Interviewer: The target is a winged helix-turn-helix domain-containing protein from Pedobacter, or possibly one domain of it.

Target sequence: MKKNTKVPVMPTLPKHFTDSMEKVANQVHGRSISDKFAKEWNISEEQSSALLQYLFDTGAITMKWLPEKGQLCFLKNELPN

Starting minibinder: PSYFEVRKLVVDVLASIVFASGGKEVSVPLEEILRMIEEFGREKGYSEEVIEKAKEMLREMVKALQ

Predicted starting complex, target first:
């Protein structure tokens, strides 16, 4: 399946992105989060995954390793404006 | 398999953990996250090669945090 819709350039995310995150977070039930964001933003699942990757890349969500417990700790930070 | 396909699988699992917690700080055993990659990957129809590369990517991310 090589003929996919191109992933568009990340849109003007800061304006809609934060509001959409909170709406989706209230509806998450443990299945594919990128599917839920794709529906909310009316974009492909691949585009939704790229936006979620942006959260990690920008530091809006950070990970810490807890070697004592063998666990990853996830921290939500404020998004830059 | 493409790098983007592998990274997409990893990101989907990690994001699911974060948003399932309702935005609260959450800690999850690495072994459990690796299992989630396998389960989600198989459910979405990812190849075994993509699933294994995704697990490797997560392990490398953890090493980078140490």
């Amino acid at each position: 399946m090589k003929k996919n819709t191109k992933v568009p350039v990340m849109p003007t995310l800061p304006k809609h992105f934060t509001d959409s995150m909170e709406k989706v977070a209230n509806q998450v039930h443990g299945r594919s989060i990128s599917d839920k964001f794709a529906k909310e933003w009316n974009i492909s699942e691949e585009q939704s995954s790229a936006l979620l990757q942006y959260l990690f890349d920008t530091g809006a969500i950070t990970m810490k390793w807890l070697p004592e417990k063998g666990q990853l700790c996830f921290l939500k930070n404020e998004l830059p404006n | 398999p493409s790098y983007f396909e592998v990274r997409k699988l990893v990101v989907d699992v990690l994001a699911s953990i974060v948003f399932a917690s309702g935005g609260k700080e959450v800690s999850v055993p690495l072994e459990e996250i690796l299992r989630m990659i396998e389960e989600f990957g198989r459910e979405k129809g990812y190849s075994e090669e993509v699933i294994e590369k995704a697990k490797e990517m997560l392990r490398e991310m953890v090493k980078a945090l140490q």

How does this 66-residue design sit?

Designer: Every structure and binding effect here is predicted by computer, not measured. The binder's first helix lies against a hydrophobic patch that includes target Leu52, Phe56, Ile61 and Phe74. Its strand pairs with the backbone of target Leu72 and Phe74, while its second and third helices reach target Trp65.

Interviewer: The first round makes the change K24P, in the loop before the binder's strand. What happens?

Designer: It ranks higher and becomes the current lead. Lys24 has no steady contact, whereas Pro24 forms a backbone hydrogen bond with target Lys76, as binder Val18 now does too. Proline restricts the backbone, which may hold the loop in a useful shape.

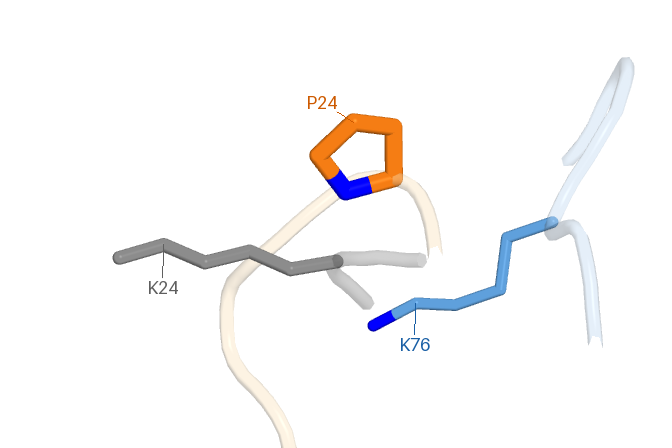
K24P beside target Lys76, with the old binder laid onto the new pose, the old side chain gray, the new one orange and the target blue. Only one of the repeated predictions is pictured each time, with dashes for its possible hydrogen bonds; the description keeps to bonds found in a majority of the models.

Interviewer: What about L14K in the first helix, with G23S in the loop?

Designer: Predicted binding is stronger, so both are carried forward. Lys14 keeps leucine's contacts with target Phe56 and Phe74 and adds Met63, plausibly through its long hydrocarbon stem. Ser23 keeps glycine's backbone bond to target Lys76. Either change could be responsible.

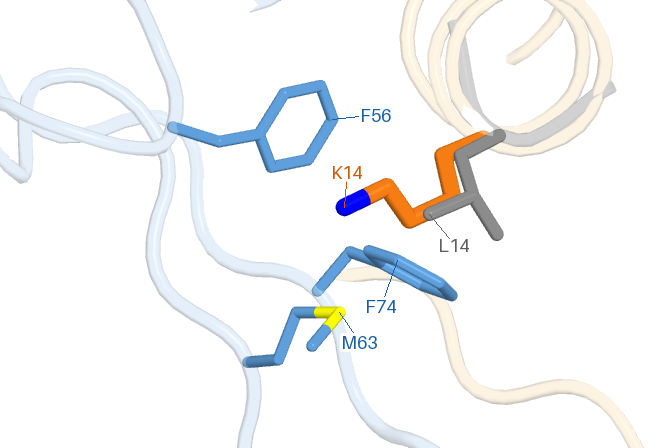
L14K with target Phe56, Met63 and Phe74.

Interviewer: And F4L and A15L in the first helix, with V62I in the third?

Designer: The calculation disfavors them. Leu4 gives up phenylalanine's contacts with target Glu45, Glu46 and Ser49. Despite being larger, Leu15 loses target Ile33 and Ile62 loses target Leu72, so the extra bulk may fit poorly.

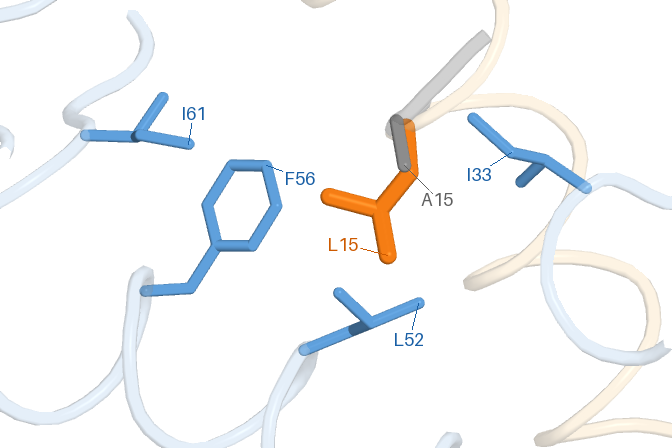
A15L with target Ile33, Leu52, Phe56 and Ile61.

Interviewer: Suppose F4L comes with V18A and, in the third helix, L58T.

Designer: The ranking is about the same, and the current lead stays. Leu4 only grazes target Glu46, and Thr58 loses a marginal contact with target Leu72. Ala18 no longer rests against target Lys76, but keeps its backbone bond there and still meets target Ile61 and Phe74. Smaller side chains seem tolerable in this combination.

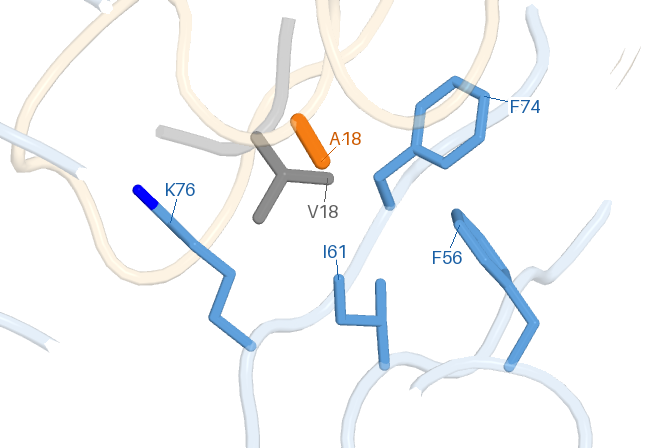
V18A with target Phe56, Ile61, Phe74 and Lys76.

Interviewer: What does V11L do alone, midway along the first helix?

Designer: Predicted affinity is essentially unchanged, so valine stays. Leucine keeps target Leu52, Gln53 and Phe56 and adds Ser49, while binder Lys8 switches polar partners. Valine apparently covers this patch well enough.

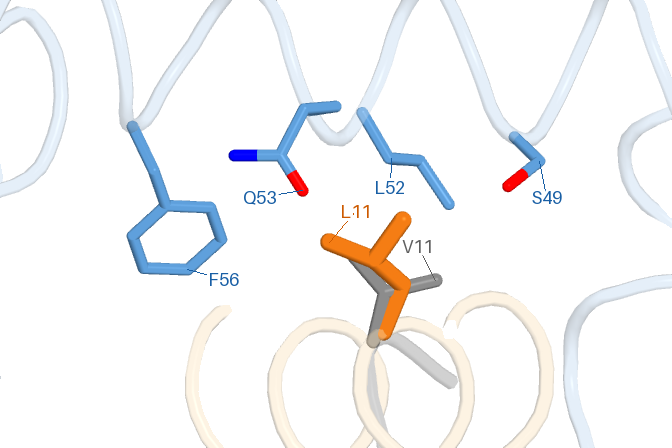
V11L with target Ser49, Leu52, Gln53 and Phe56.

Interviewer: How about D12H and I17Y, on that same helix?

Designer: The modelled interface deteriorates sharply. Asp12 hydrogen-bonds to target Ser32, Ser34 and the Ser34 backbone, while histidine retains only the bond to the Ser34 side chain. Tyr17 scarcely reaches target Phe74, which isoleucine lies against. Both losses could matter.

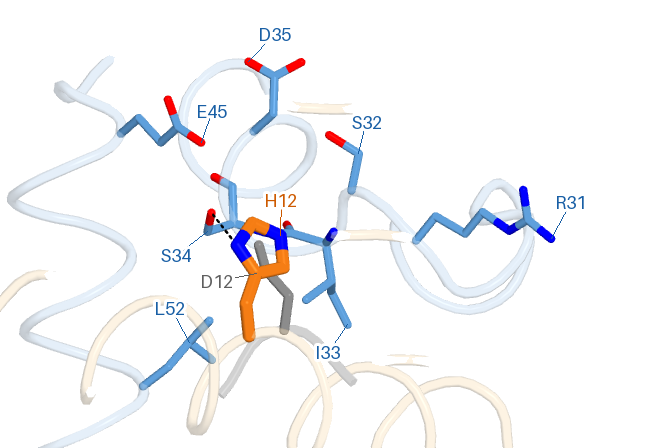
D12H with target Ser32, Ile33, Ser34 and their neighbours.

Interviewer: In the binder's second helix, what comes of I33V and E43F?

Designer: That pair ranks lower. The shorter Val33 keeps target Leu72 but loses Phe74, perhaps leaving a gap in the hydrophobic packing. Phe43 meets target Gly30 where glutamate meets Arg31.

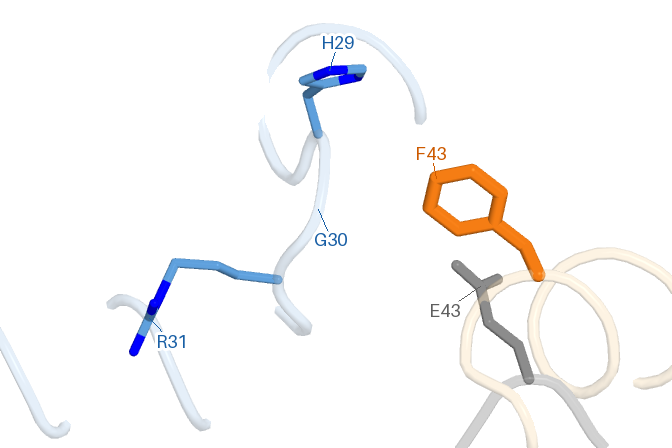
E43F with target His29, Gly30 and Arg31.

Interviewer: And A15R, with L30I and E43L in the second helix?

Designer: They are strongly disfavored by the calculation, which finds no reliable bound arrangement. In the current lead, Ala15 sits against target Ile33 and Leu52, Leu30 against target Trp65, and Glu43 against target Arg31. A long, charged arginine could be hard to fit at the alanine's hydrophobic site, but it isn't tested alone.

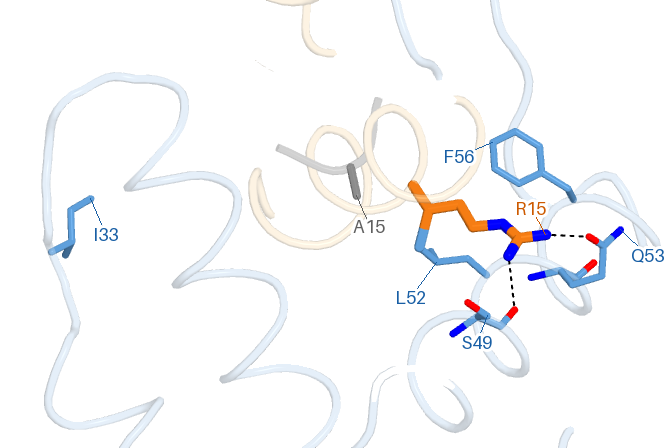
A15R with target Ile33, Ser49, Leu52, Gln53 and Phe56.

Interviewer: What of F19L in the first helix, P29E in the strand and F40M in the second helix?

Designer: Predicted binding is weaker. Phe19 spreads across target Met21, Glu22, Ile33, Leu55, Ile61 and Leu79, while leucine reaches just Met21 and Ala25. Glu29 still meets target Gln71, and position 40 moves from target Gly30 to Arg31. Losing the ring at 19 is a plausible cause, though not an isolated one.

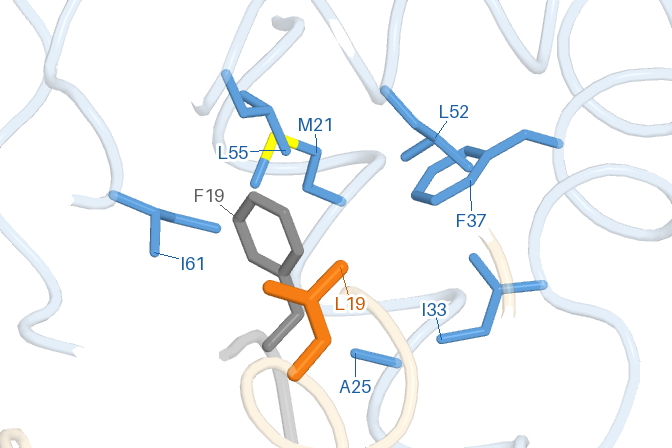
F19L with target Met21, Ala25, Ile33, Leu55 and Ile61 among the residues around it.

Interviewer: Take K8A in the first helix, G22P in the loop and P29R in the strand.

Designer: The modelled interface improves, and all three join the current lead. Ala8 gives up lysine's hydrogen bonds to target Ser32 and Ser34 and its salt bridge with Asp35. Pro22, like glycine, only brushes the target, and Arg29 touches target Gln71 more lightly than proline. Binder Asp12 trades its bond with the target's Ser34 side chain for one with the Ile33 backbone. These contacts don't readily explain the gain, though a stiffer loop might contribute.

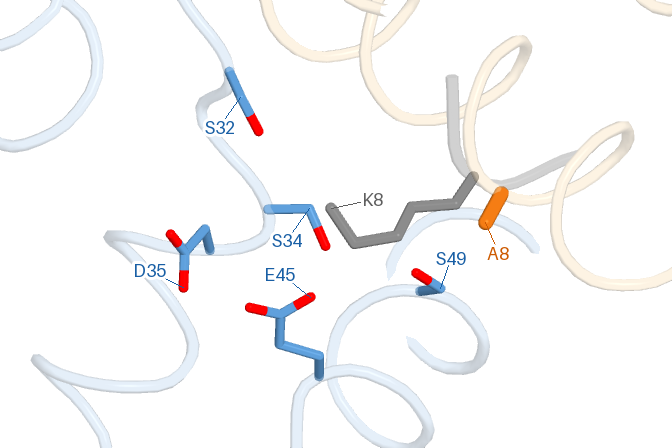
K8A with target Ser32, Ser34, Asp35, Glu45 and Ser49.

Interviewer: What does E39R do in the second helix?

Designer: It ranks about level and isn't kept. Glu39 has no steady partner, and arginine adds a hydrogen bond to the backbone of target Gly30. An exposed bond like this may gain little over bonding to water.

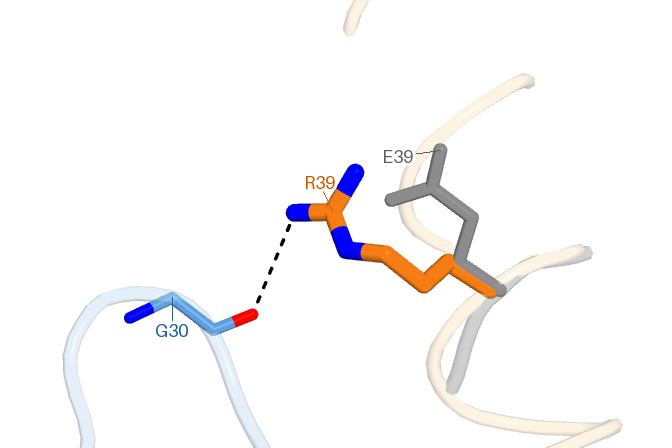
E39R with target Gly30.

Interviewer: And S21G, in the loop?

Designer: Predicted affinity is much lower. The backbone bond from position 21 to target Lys76 disappears, along with the one from binder Val18. Glycine's flexibility probably loosens the turn that positions them.

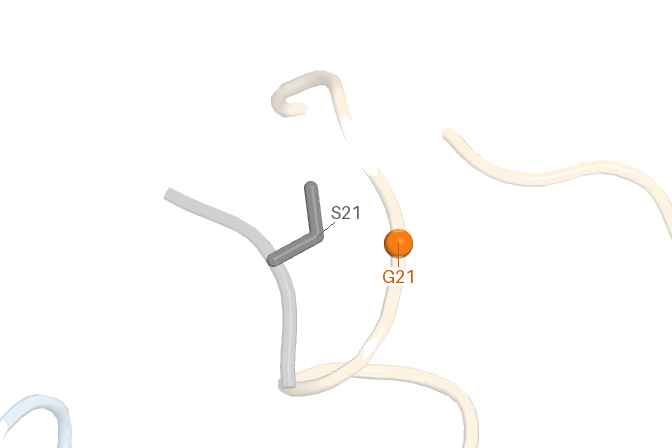
S21G, with no target residue close enough to be drawn.

Interviewer: What happens with F4D and D12K, plus E25F in the strand?

Designer: They rank far lower, with no dependable pose. In the current lead, Phe4 touches target Glu46, Asp12 bonds along target Ser32 to Ser34, and Glu25 lies against target Cys73 and Leu75. Asp4 might repel that glutamate, and Lys12 cannot accept hydrogen bonds as aspartate does, but the blame can't be divided.

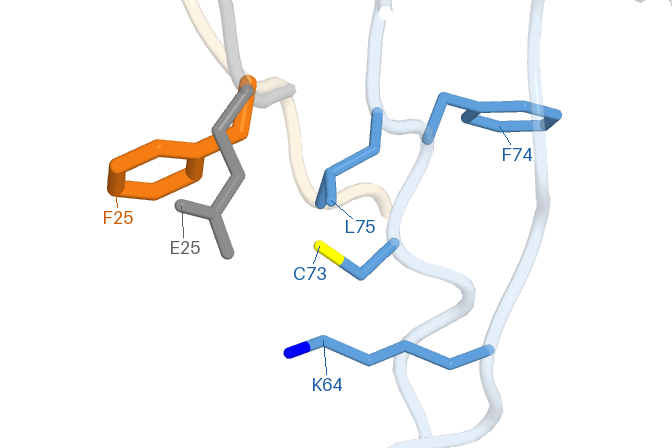
E25F with target Lys64, Cys73, Phe74 and Leu75, the variant laid onto the earlier design's pose.

Interviewer: How do V11T, P24F and E25D fare?

Designer: The calculation heavily disfavors them and settles on no trustworthy complex. Threonine brings a hydroxyl to valine's site by target Leu52 and Phe56. Phe24 removes proline's restraint near target Lys76, and Asp25 shortens the side chain lying along target Cys73 and Leu75. Any of these might contribute.

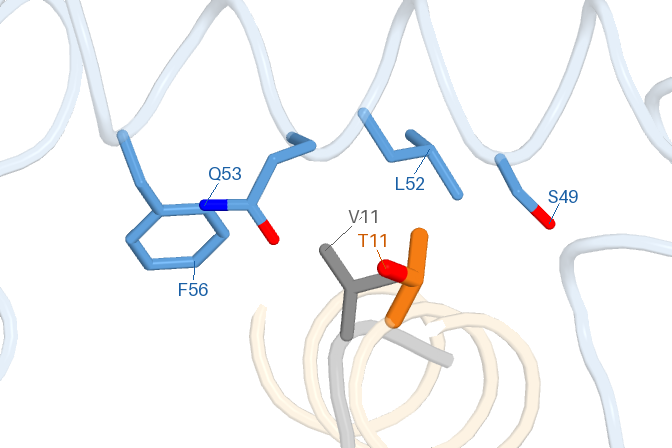
V11T with target Ser49, Leu52, Gln53 and Phe56, the variant laid onto the earlier design's pose.

Interviewer: What if K14E reverses the charge at binder position 14?

Designer: Predicted binding hardly shifts, and lysine stays. Both residues rest on target Phe56 and Phe74. Since leucine does too, the hydrocarbon part of the side chain seems to matter more than its charge.

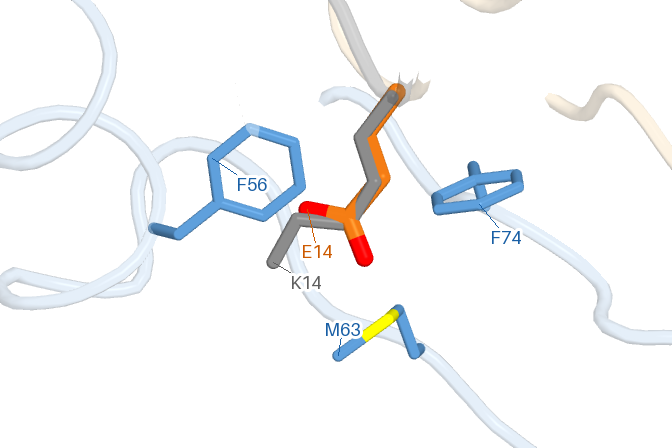
K14E with target Phe56, Met63 and Phe74.

Interviewer: And tryptophans in the second and third helices, F40W and V62W?

Designer: Predicted affinity drops steeply, and the binder's placement becomes uncertain. Phe40 lies along target Gly30 to Ser32, and Val62 against target Trp65. One or both sites may lack room for the larger rings.

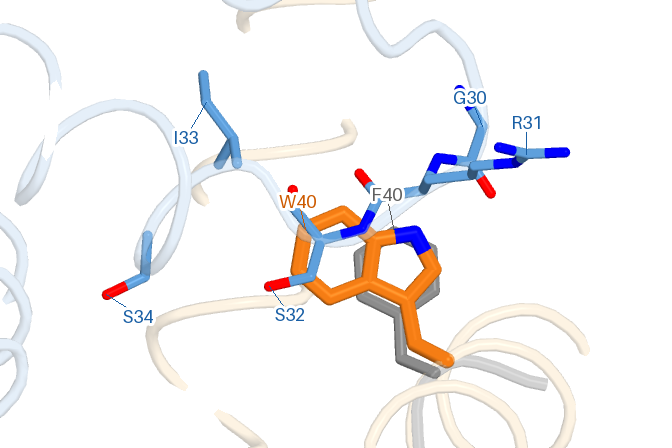
F40W with target Gly30 through Ser34, the variant laid onto the earlier design's pose.

Interviewer: What about P24E in the loop, with S27A and R29P in the strand?

Designer: The variant ranks lower. Yet Glu24 keeps the backbone bond with target Lys76, Ala27 keeps target Gln71 and Cys73, and Pro29 sits more firmly on target Gln71. Those contacts don't account for the decline. Elsewhere, binder Val11, Phe19 and Phe40 each lose some packing.

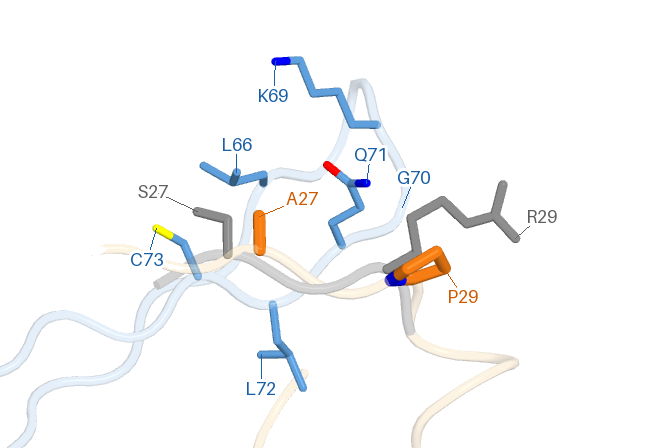
S27A and R29P with target Leu66 and Lys69 through Cys73.

Interviewer: What does V18W do by itself?

Designer: The modelled interface deteriorates badly. Tryptophan keeps target Ile61 and Lys76 but trades Phe74 for Met21, and neighbouring binder Phe19 loses target Leu55. With alanine tolerated here earlier, the likely problem is crowding.

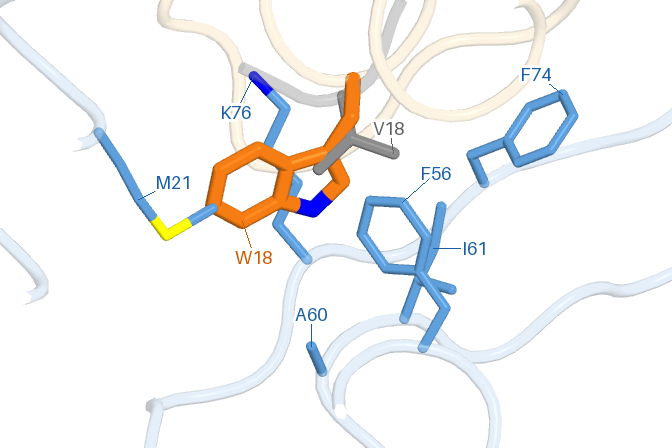
V18W with target Met21, Phe56, Ala60, Ile61, Phe74 and Lys76.

Interviewer: And S23F with L30Q and E43W?

Designer: Predicted binding is far weaker, and no convincing pose emerges. In the current lead, Ser23 bonds through its backbone to target Lys76, Leu30 lies on target Trp65 and pairs with Gly70, and Glu43 skims target Arg31 and Ser32. Bulk in the loop or a polar glutamine against the tryptophan could hurt, but the effects can't be separated.

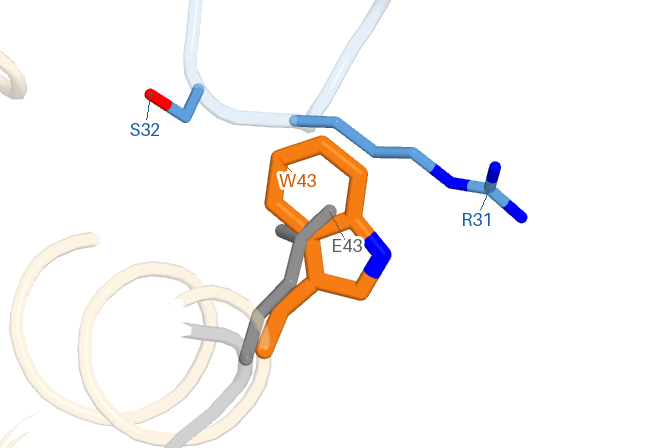
E43W with target Arg31 and Ser32, the variant laid onto the earlier design's pose.

Interviewer: Which design comes out best overall?

Designer: The one carrying K8A, L14K, G22P, G23S, K24P and P29R. It ranks far higher than the start, with a confidently predicted interface.

Final sequence: PSYFEVRALVVDVKASIVFASPSPEVSVRLEEILRMIEEFGREKGYSEEVIEKAKEMLREMVKALQ

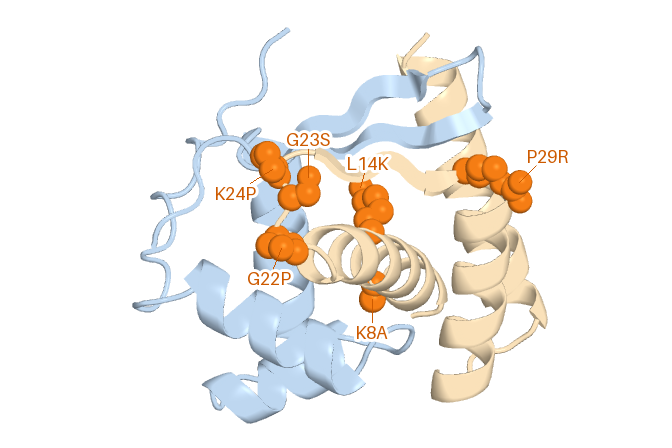
The whole final complex, with the target pale blue, the binder pale orange and the side chains that differ from the start as orange spheres.

Interviewer: So what does this target want from a binder?

Designer: The predictions favor a first helix that fits the target's hydrophobic patch closely: valine or leucine at binder position 11, a hydrocarbon stem at 14 and a small side chain at 18. They also favor a restrained loop, with Ser21 and Pro24, presenting backbone to target Lys76, followed by a strand paired with target Leu72 and Phe74.

On evidence from grouped changes only, they favor keeping binder Asp12 to bond along target Ser32 to Ser34, a small Ala15 and the broad ring of Phe19. The same goes for hydrophobic binder Ile17 and Ile33 against target Phe74, and binder Leu30 and Val62 against target Trp65.

The clearest things to avoid are glycine at binder position 21 and tryptophan at 18. Extra contacts from Leu11 or Arg39 bring no clear predicted gain, so fit and loop shape appear to count for more than simply touching more of the target.